# Mutational analysis of an antibody Fv against an antibiotic biosynthesis monooxygenase

The target, an antibiotic biosynthesis monooxygenase from Actinomycetes, is represented by this sequence: MYVCVNRIRVIGSTEEYERVYREGSDFMATLPGHVRHKLLRSQREPAVYFSVAEWTDAESYRRMCEVPKVREIFDQVSDIIELENHECLIAYQGE

The starting Fv is: VH: EVQLVESGGGLIQPGGSLRLSCSASEFTVSRYIMTWVRQAPGKGLEWVSIIYVRGSTNYADSVKGRFSISRDDSRNTLYLQMNSLRAEDTAVYYCARNDFNPFSRPGSFTISIWGQGTMVTVSS VL: QSALTQPPSASGSPGQSVTISCTGTRSDIVNIDSISWYQQHPGKAPKLIISEGNKRPSGVPARFSGSKSGNRASLTVSGLQTEDEADYYCSSYDRKLRQLVFGTGTKVTVL

Modelled complex:
Amino acid sequence: MYVCVNRIRVIGSTEEYERVYREGSDFMATLPGHVRHKLLRSQREPAVYFSVAEWTDAESYRRMCEVPKVREIFDQVSDIIELENHECLIAYQGE
Amino acid sequence: EVQLVESGGGLIQPGGSLRLSCSASEFTVSRYIMTWVRQAPGKGLEWVSIIYVRGSTNYADSVKGRFSISRDDSRNTLYLQMNSLRAEDTAVYYCARNDFNPFSRPGSFTISIWGQGTMVTVSS
Amino acid sequence: QSALTQPPSASGSPGQSVTISCTGTRSDIVNIDSISWYQQHPGKAPKLIISEGNKRPSGVPARFSGSKSGNRASLTVSGLQTEDEADYYCSSYDRKLRQLVFGTGTKVTVL
């Protein structure tokens, strides 16, 4: 399981960011290796989001990142987001 | 073939104005992040301006207030309006298409497509 | 003014390797995972040769590679050929200023 965690600060319309995220996530869900995703609103930092996306493996995630339509969708918010991407493996899973 | 073709360069006196055009083939300009980059003779590459998919813009400090980037969706063309030209604006001007990758750390802007360039000479 | 510094020149004989560094003059600006590299022959437009630090676009020879060590990006040209003689520029995006930044450029000479 390959887990991608992003911290996103929105410096423009949060409504527009959420719309575009939904469009992008719905498309990514049609791609091989997608497992699930969540977009989380921070309750402590205004206009900050965390996304958590699970892929079956790193290769399926890498192939998704190279799909032109994924980039075209997210280009719509390139000027209103600051993003910090973390590609993770599960180091520990609790009960 | 995906191509960008610049036009509108030439010789102009200081204080004059020019509008550069950049025609795109085989892709829609308004669906991509577009950039102007210039290169003075014998010098390095200098970023000039950017227009994002939603139409917001930014400029290098050296041209801010004098240059304006725009696009015309019906003509599939990017423009650079250059006013109050100075000798230091003398350069080859390249039109360029950016690819934004939101999944790199941090997100990356890469220029995948360059035009051939058009020369602007500002001289008395 | 560039926030990315490169050596002004580098040289090698055919078959040798040449490595070009790209260093931020302000460490808070340089993102080595997002550095791109461009090759420019005299009188020609630049051409993308490395994206996102180490990715090679289709059609770029395998002898071109990107790497990082600490907070510096590097372009390596192995098996140097005469057509590799060109200017090379690194580039990154400054998120605070929302501007693209180009390195100072490196002229590679094939001896």
């Amino acid at each position: 399981m390959y887990v991608c965690v992003n911290r996103i600060r929105v410096i423009g319309s949060t409504e527009e960011y959420e719309r575009v995220y939904r469009e992008g996530s719905d498309f990514m869900a049609t791609l091989p290796g997608h497992v699930r995703h969540k977009l989380l609103r921070s309750q402590r930092e205004p206009a900050v989001y965390f996304s958590v996306a699970e892929w079956t493996d790193a290769e399926s995630y890498r192939r998704m990142c190279e799909v032109p339509k994924v980039r075209e969708i997210f280009d719509q918010v390139s000027d209103i987001i600051e993003l910090e991407n973390h590609e993770c493996l599960i180091a520990y899973q609790g009960e | 073939e995906v191509q960008l073709v610049e036009s509108g360069g030439g010789l102009i006196q200081p204080g004059g104005s020019l509008r550069l055009s950049c025609s795109a083939s085989e892709f829609t300009v308004s669906r991509y992040i577009m950039t102007w980059v210039r290169q003075a003779p014998g010098k390095g590459l200098e970023w000039v301006s950017i227009i994002y998919v939603r139409g917001s813009t930014n400029y290098a400090d050296s041209v801010k207030g004098r240059f304006s980037i725009s696009r015309d969706d019906s003509r599939n063309t990017l423009y650079l309006q250059m006013n109050s030209l100075r000798a230091e604006d003398t350069a080859v001007y390249y039109c360029a298409r950016n690819d934004f990758n939101p999944f790199s750390r941090p997100g990356s802007f890469t220029i995948s497509i360059w035009g051939q360039g058009t020369m602007v000479t500002v001289s008395s | 003014q560039s926030a990315l510094t490169q050596p002004p020149s580098a040289s090698g004989s055919p078959g040798q390797s040449v490595t070009i560094s790209c260093t931020g003059t302000r460490s808070d600006i340089v993102n080595i995972d997002s550095i791109s590299w461009y090759q420019q022959h005299p009188g020609k437009a630049p051409k993308l040769i490395i994206s996102e630090g180490n990715k090679r676009p289709s059609g770029v020879p395998a002898r071109f590679s990107g790497s990082k060590s600490g907070n510096r990006a590097s372009l390596t040209v192995s098996g140097l050929q005469t057509e590799d003689e060109a200017d090379y520029y690194c580039s990154s995006y400054d998120r605070k200023l929302r501007q693209l930044v180009f390195g100072t450029g490196t002229k590679v000479t094939v001896l």

The site combines a helical surface, including M64, C65, V70 to E72 and F74 to Q76, with the S78 to I80 loop and an acidic strand from E82 to E87. I11 and E16 lie alongside. Antibody residues are marked heavy or light and numbered sequentially along each chain; unmarked residues belong to the target.

All structures and outcomes here are computed rather than measured. Each mutant is built from and compared with the reference, the best design so far.

## 1. Heavy S56R

Heavy S56R places a long cation in CDR-H2. The starting Fv cannot be placed reliably on the target, so the serine's partners are unknown. The mutant ranks level with the reference and is not kept. Its placement is just as uncertain.

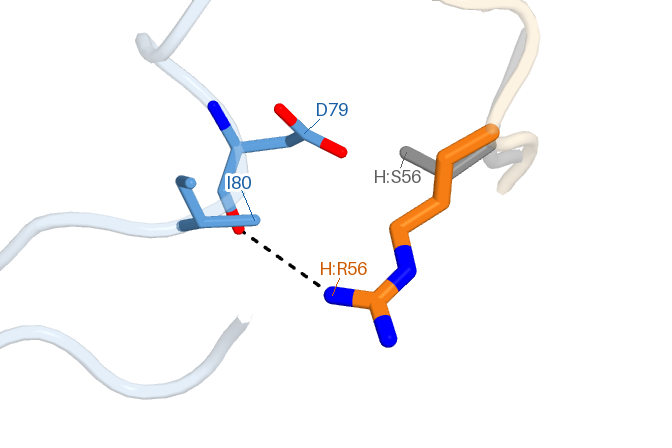
Heavy S56R near D79 and I80, with the old side chain gray, the new one orange and target residues blue. Dashes in these pictures mark polar contacts in a single prediction; only those that persist from model to model count as bonds in the text.

## 2. Heavy Y32F and F100L

Heavy Y32F removes a hydroxyl from CDR-H1, and heavy F100L removes a ring from CDR-H3; neither original residue has assignable contacts. The pair ranks lower. No dependable structure emerges to explain why.

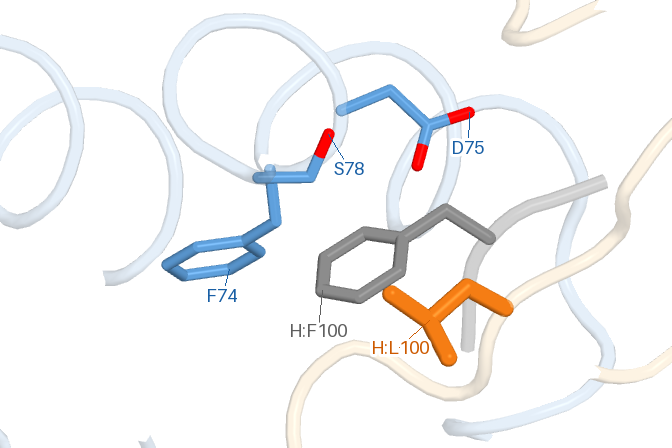
Heavy F100L near F74, D75 and S78.

## 3. Heavy R54W and F100L

Heavy F100L now accompanies heavy R54W, which exchanges a CDR-H2 charge for an indole, again with no known starting contacts. This mutant also ranks lower, and its orientation stays unresolved. The shared leucine is a suspect, but is never tested alone.

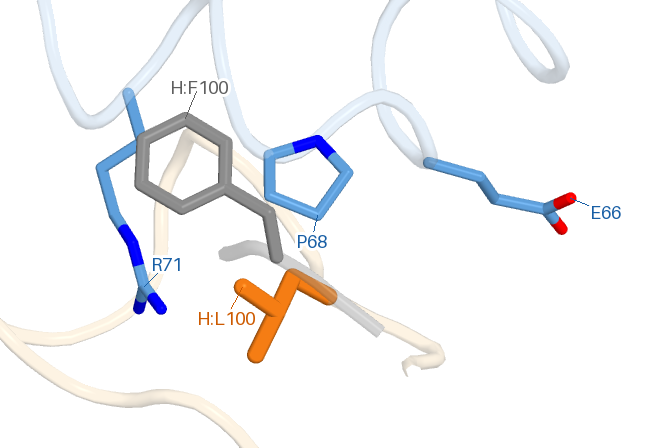
Heavy F100L near E66, P68 and R71, with the old binder superposed on the new pose.

## 4. Heavy P102S

Heavy P102S replaces a CDR-H3 proline whose partners are undefined. The mutant ranks higher and becomes the reference. The Fv can now be placed, with the serine grazing F74 and L83. Such slight contact suggests an effect on loop conformation in this background.

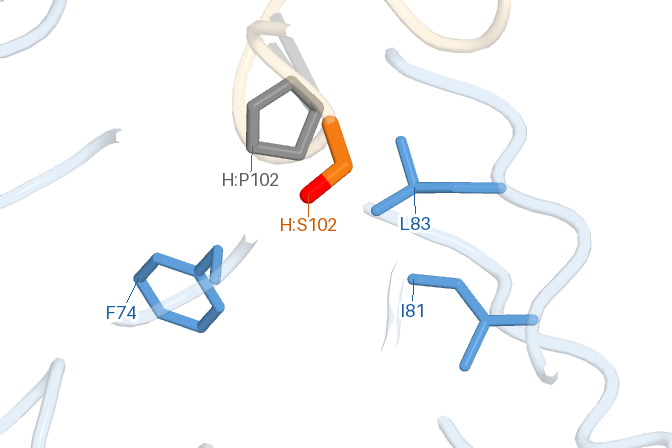
Heavy P102S beside F74, I81 and L83.

## 5. Heavy I33S, heavy S104P and light R98S

Heavy I33S alters a CDR-H1 residue that brushes D75 and S78, heavy S104P a CDR-H3 residue resting on C65, and light R98S a CDR-L3 residue lying against I11. Together they rank far lower. The complex loses its defined arrangement, possibly because the serines remove packing or the proline constrains the loop.

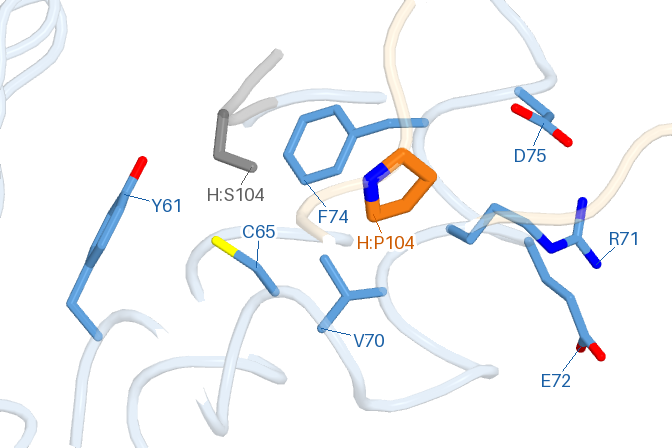
Heavy S104P, overlaid on the earlier pose, near Y61, C65, V70 and F74.

## 6. Heavy R105Y

Heavy R105Y replaces a CDR-H3 arginine in marginal contact with N85 and E87. The result ranks lower and has no reliable placement. Attraction to the acidic strand may matter in this reference, although the sparse contacts do not establish it.

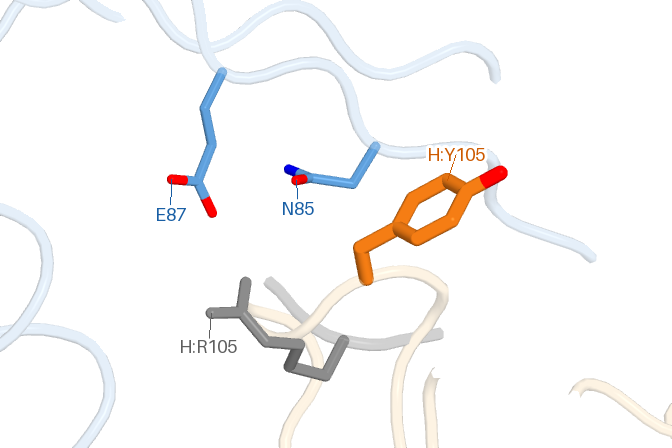
Heavy R105Y, overlaid on the earlier pose, near N85 and E87.

## 7. Heavy P106R

Heavy P106R replaces the CDR-H3 proline that sits against N85. This mutant ranks far higher and is carried forward.

The arginine only skims L83 and E84, but its neighbours rearrange. Heavy R105 forms a backbone-to-backbone hydrogen bond with N85, heavy F100 meets I81, and heavy F109 meets S78. Packing is lost between heavy Y32 and R71 and between light R98 and I11. Removing the proline probably lets the loop align with the target strand.

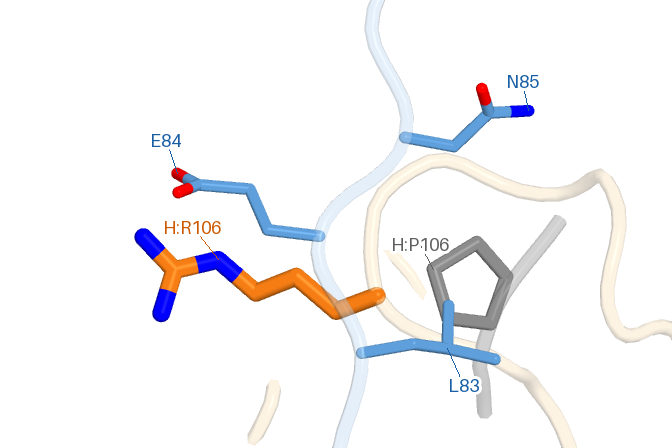
Heavy P106R alongside L83, E84 and N85.

## 8. Heavy R54K and F109W

Heavy R54K shortens a cation resting against E16 and Q76, while heavy F109W enlarges the CDR-H3 ring on S78. Ranking higher, the pair becomes the reference.

The lysine makes a salt bridge with E16 and a hydrogen bond to Q76, despite the nearby positive charge of R19. The tryptophan stays on S78. Backbone bonding to N85 shifts from heavy F103 to heavy S102 and heavy S104, and heavy F100 leaves D75. Better polar pairing may explain the gain, but neither mutation is isolated.

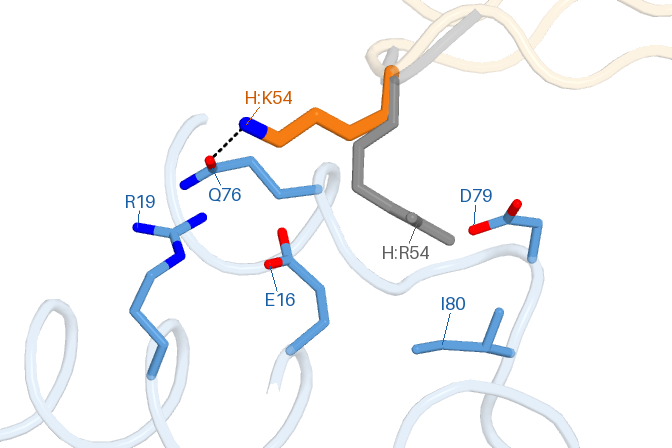
Heavy R54K among E16, R19, Q76 and D79.

## 9. Heavy S102P

Heavy S102P restores proline where the serine's backbone bonds to N85. The rank is essentially unchanged, so serine stays. Proline preserves that bond and leans on F74, suggesting that serine's earlier advantage fades once the loop has rearranged.

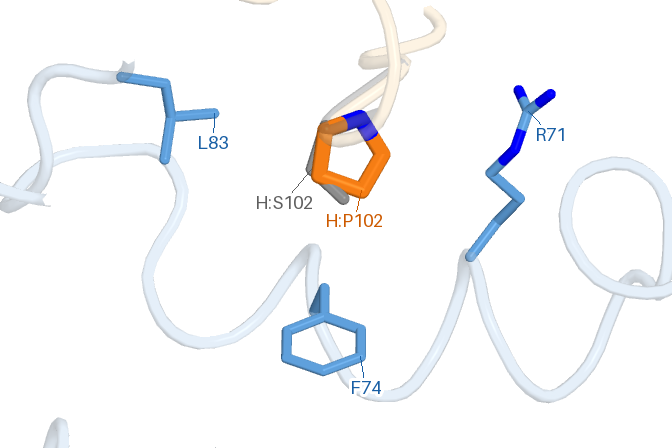
Heavy S102P near R71, F74 and L83.

## 10. Heavy R105Y

Heavy R105Y returns, now at a residue whose backbone pairs with that of N85. It ranks about equal to the reference and is not adopted. Tyrosine keeps the pairing, hydrogen-bonds to E84 and lies against E84 and H86. These additions bring no evident benefit, perhaps because they only offset the lost charge.

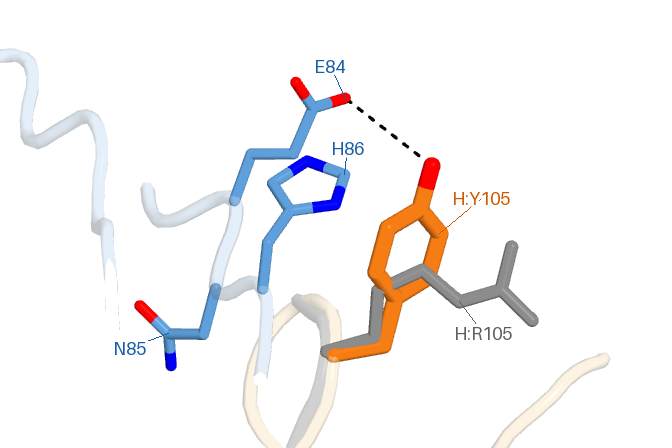
Heavy R105Y beside E84, N85 and H86.

## 11. Heavy Y52F and V53I

In CDR-H2, heavy Y52F removes the hydroxyl from a ring against D79, and heavy V53I enlarges a side chain touching D75 and Q76. The mutant ranks far lower.

Both residues keep their partners. Elsewhere, light R98 loses a hydrogen bond to the D79 backbone, and heavy R106 gains a salt bridge with E84. These contacts do not readily explain so large a fall.

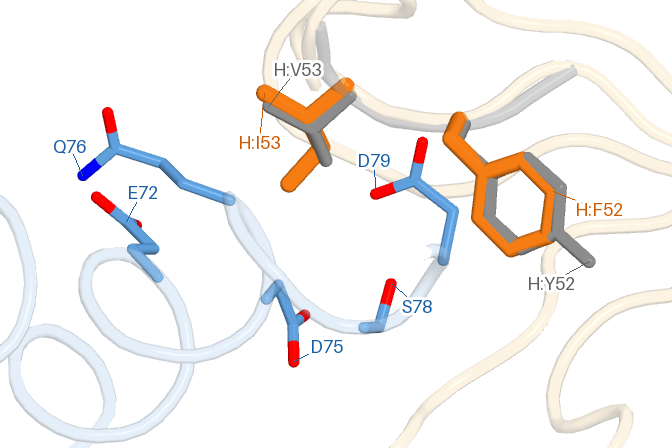
Heavy Y52F and V53I near D75, Q76, S78 and D79.

## 12. Heavy V53N

Heavy V53N substitutes a polar amide for the valine against D75 and Q76. On its own, it ranks far lower. Asparagine retains only D75, and heavy S102 and heavy S104 lose their backbone bonds to N85. Valine's compact shape may therefore help seat the Fv so that CDR-H3 reaches the strand.

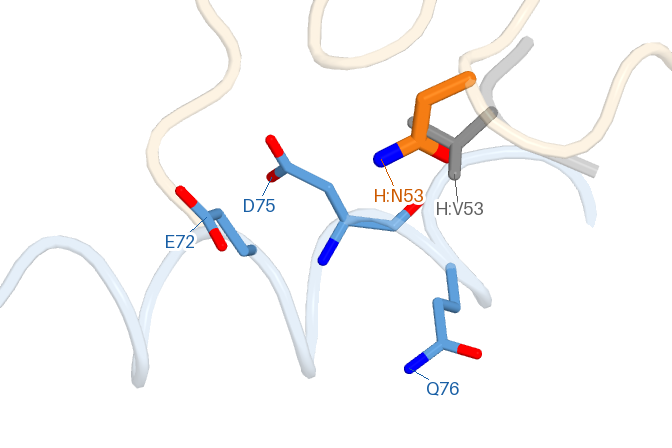
Heavy V53N facing E72, D75 and Q76.

## 13. Heavy F100Y and R105H

Heavy F100Y adds a hydroxyl to the ring on S78, and heavy R105H changes the residue paired with the N85 backbone. The combination ranks far below the reference.

Tyrosine remains on S78, but histidine bonds to the L83 backbone instead of N85. Heavy S102 also leaves N85, heavy F103 leaves C65, and heavy K54 loses its Q76 hydrogen bond. New contacts with R71, F74 and S78 suggest a shifted interface, which either mutation could cause.

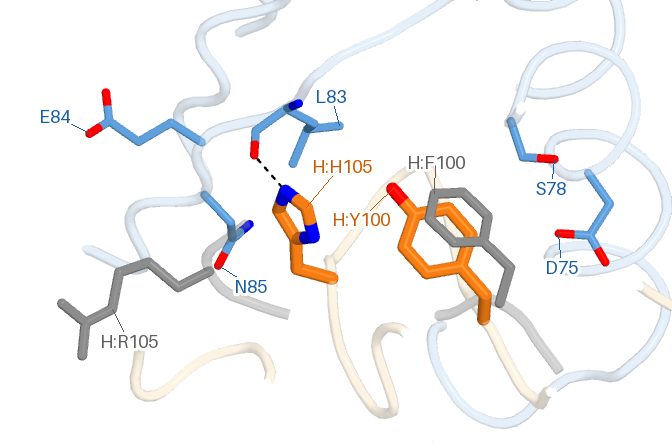
Heavy F100Y and R105H with D75, S78, L83 and N85.

## 14. Heavy S56R, N98V and R105Y

Heavy S56R replaces a serine hydrogen-bonded to D79, heavy N98V alters a CDR-H3 residue without persistent target contact, and heavy R105Y revisits the backbone partner of N85. The mutant ranks higher, and all three mutations enter the reference.

Heavy R56 forms salt bridges with E16 and D79 and bonds to the Q76 backbone. Heavy Y105 keeps N85 and hydrogen-bonds to E84, which also gains a salt bridge from heavy R106. Charge complementarity is a plausible cause, though heavy V98, still without a steady partner, could contribute through loop shape.

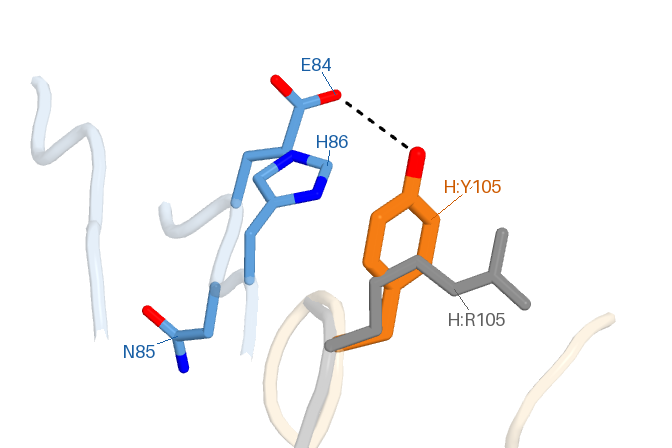
Heavy R105Y with E84, N85 and H86.

## 15. Heavy R31K and F103V

Heavy R31K shortens the CDR-H1 residue salt-bridged to E72, while heavy F103V removes a CDR-H3 ring nestled among M64, C65, V70 and F74. The pair ranks lower. Lysine scarcely reaches E72 and D75, and valine contacts only C65. Both side chains appear too short, though their costs cannot be separated.

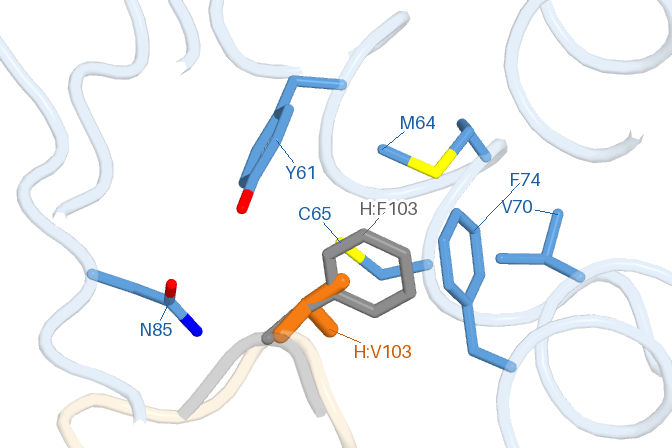
Heavy F103V near M64, C65, V70 and F74.

## 16. Heavy S102G

Heavy S102G removes the side chain from a residue whose backbone bonds to N85. It ranks neither higher nor lower, and the reference stands. The bond survives, and light R95 gains one to the L83 backbone. The serine side chain seems dispensable here.

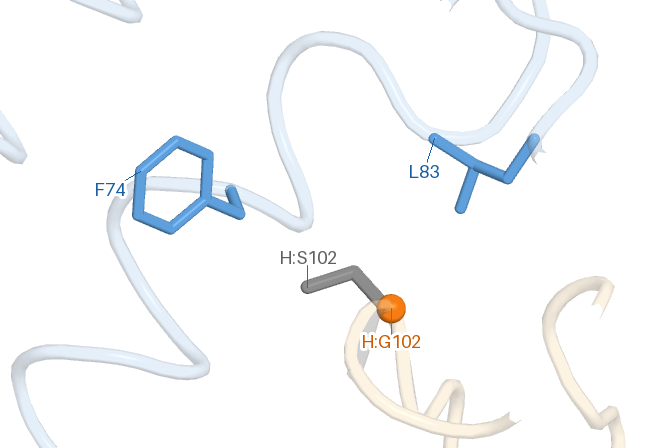
Heavy S102G beside F74 and L83.

## 17. Heavy Y52P, heavy Y105L and light R95Y

Heavy Y52P removes the ring against D79, heavy Y105L changes the residue bonded to E84 and N85, and light R95Y replaces a CDR-L3 arginine that grazes E82. This design ranks far lower.

Proline makes only glancing contact with S78 and D79, and heavy R56 loses its E16 salt bridge, Q76 bond and D79 packing. Leucine keeps just the N85 backbone bond. Light Y95 settles on E82 and heavy F100 on D75, but a distorted CDR-H2 may outweigh these gains.

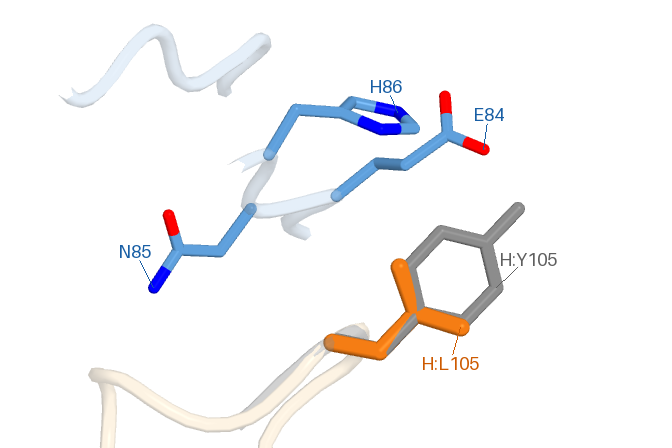
Heavy Y105L next to E84, N85 and H86.

## 18. Heavy R56S, S102P and W109F

Three positions revert: heavy R56S at the contacts with E16, Q76 and D79, heavy S102P at the N85 bond, and heavy W109F at S78. The mutant ranks on a par with the reference, which is retained.

Serine hydrogen-bonds to D79, proline keeps N85 and adds F74, and phenylalanine covers S78. Heavy F100 also reaches F74, and heavy N101 reaches R71. Either this packing compensates, or the heavy R56 salt bridges matter less than they appear to.

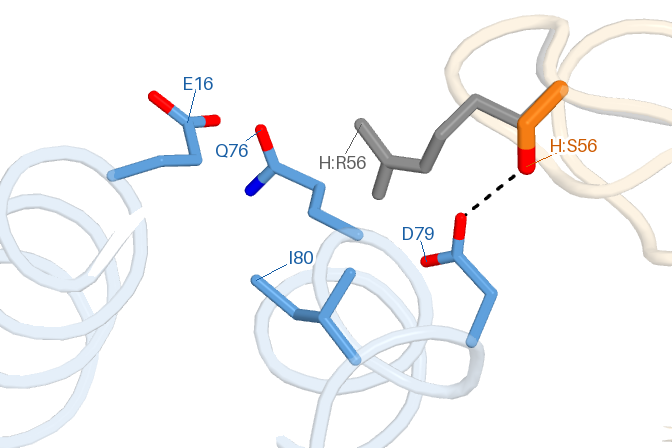
Heavy R56S near E16, Q76, D79 and I80.

## The resulting design and the target's preferences

Mutant 14 is the best design and ranks far higher than the start. It carries heavy R54K, S56R, N98V, P102S, R105Y, P106R and F109W, and its interface is predicted with confidence.

Its sequence is: VH: EVQLVESGGGLIQPGGSLRLSCSASEFTVSRYIMTWVRQAPGKGLEWVSIIYVKGRTNYADSVKGRFSISRDDSRNTLYLQMNSLRAEDTAVYYCARVDFNSFSYRGSWTISIWGQGTMVTVSS VL: QSALTQPPSASGSPGQSVTISCTGTRSDIVNIDSISWYQQHPGKAPKLIISEGNKRPSGVPARFSGSKSGNRASLTVSGLQTEDEADYYCSSYDRKLRQLVFGTGTKVTVL

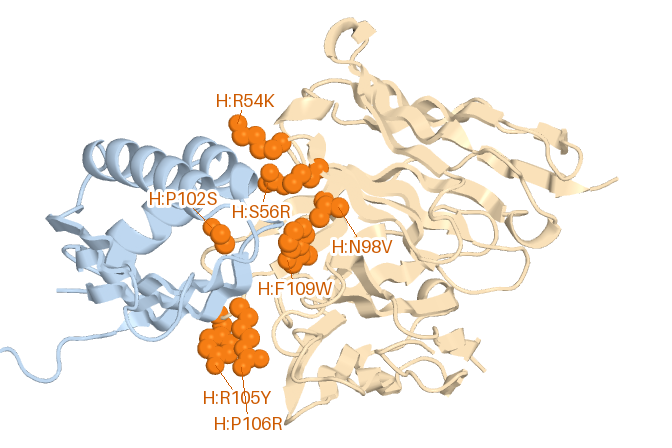
The final complex, with the target pale blue, the binder pale orange and side chains that differ from the start as orange spheres.

The predictions favor a CDR-H3 that bonds to N85 through the backbone of heavy positions 102, 104 and 105. The clearest single gain comes from arginine in place of proline at heavy 106. In the later backgrounds, heavy 102 accepts serine, glycine or proline, and heavy 105 accepts arginine or tyrosine. Aromatic residues supply the packing: heavy F103 on the hydrophobic patch of M64, C65, V70 and F74, and heavy F100 with tryptophan or phenylalanine at heavy 109 on S78.

In CDR-H2, the favored arrangement has heavy Y52 on D79, compact heavy V53 on D75, heavy K54 bonded to Q76, and arginine or serine at heavy 56 bonded to D79. Heavy R31 on E72, heavy Y32 on R71 and light R98 on I11 complete the modelled interface.

The predictions argue against asparagine at heavy 53. Less certainly, since these mutations occur only in combinations, they disfavor replacing heavy Y52 or heavy F100, shortening heavy R31, heavy F103 or light R98, and introducing isoleucine at heavy 53, proline at heavy 104 or histidine at heavy 105.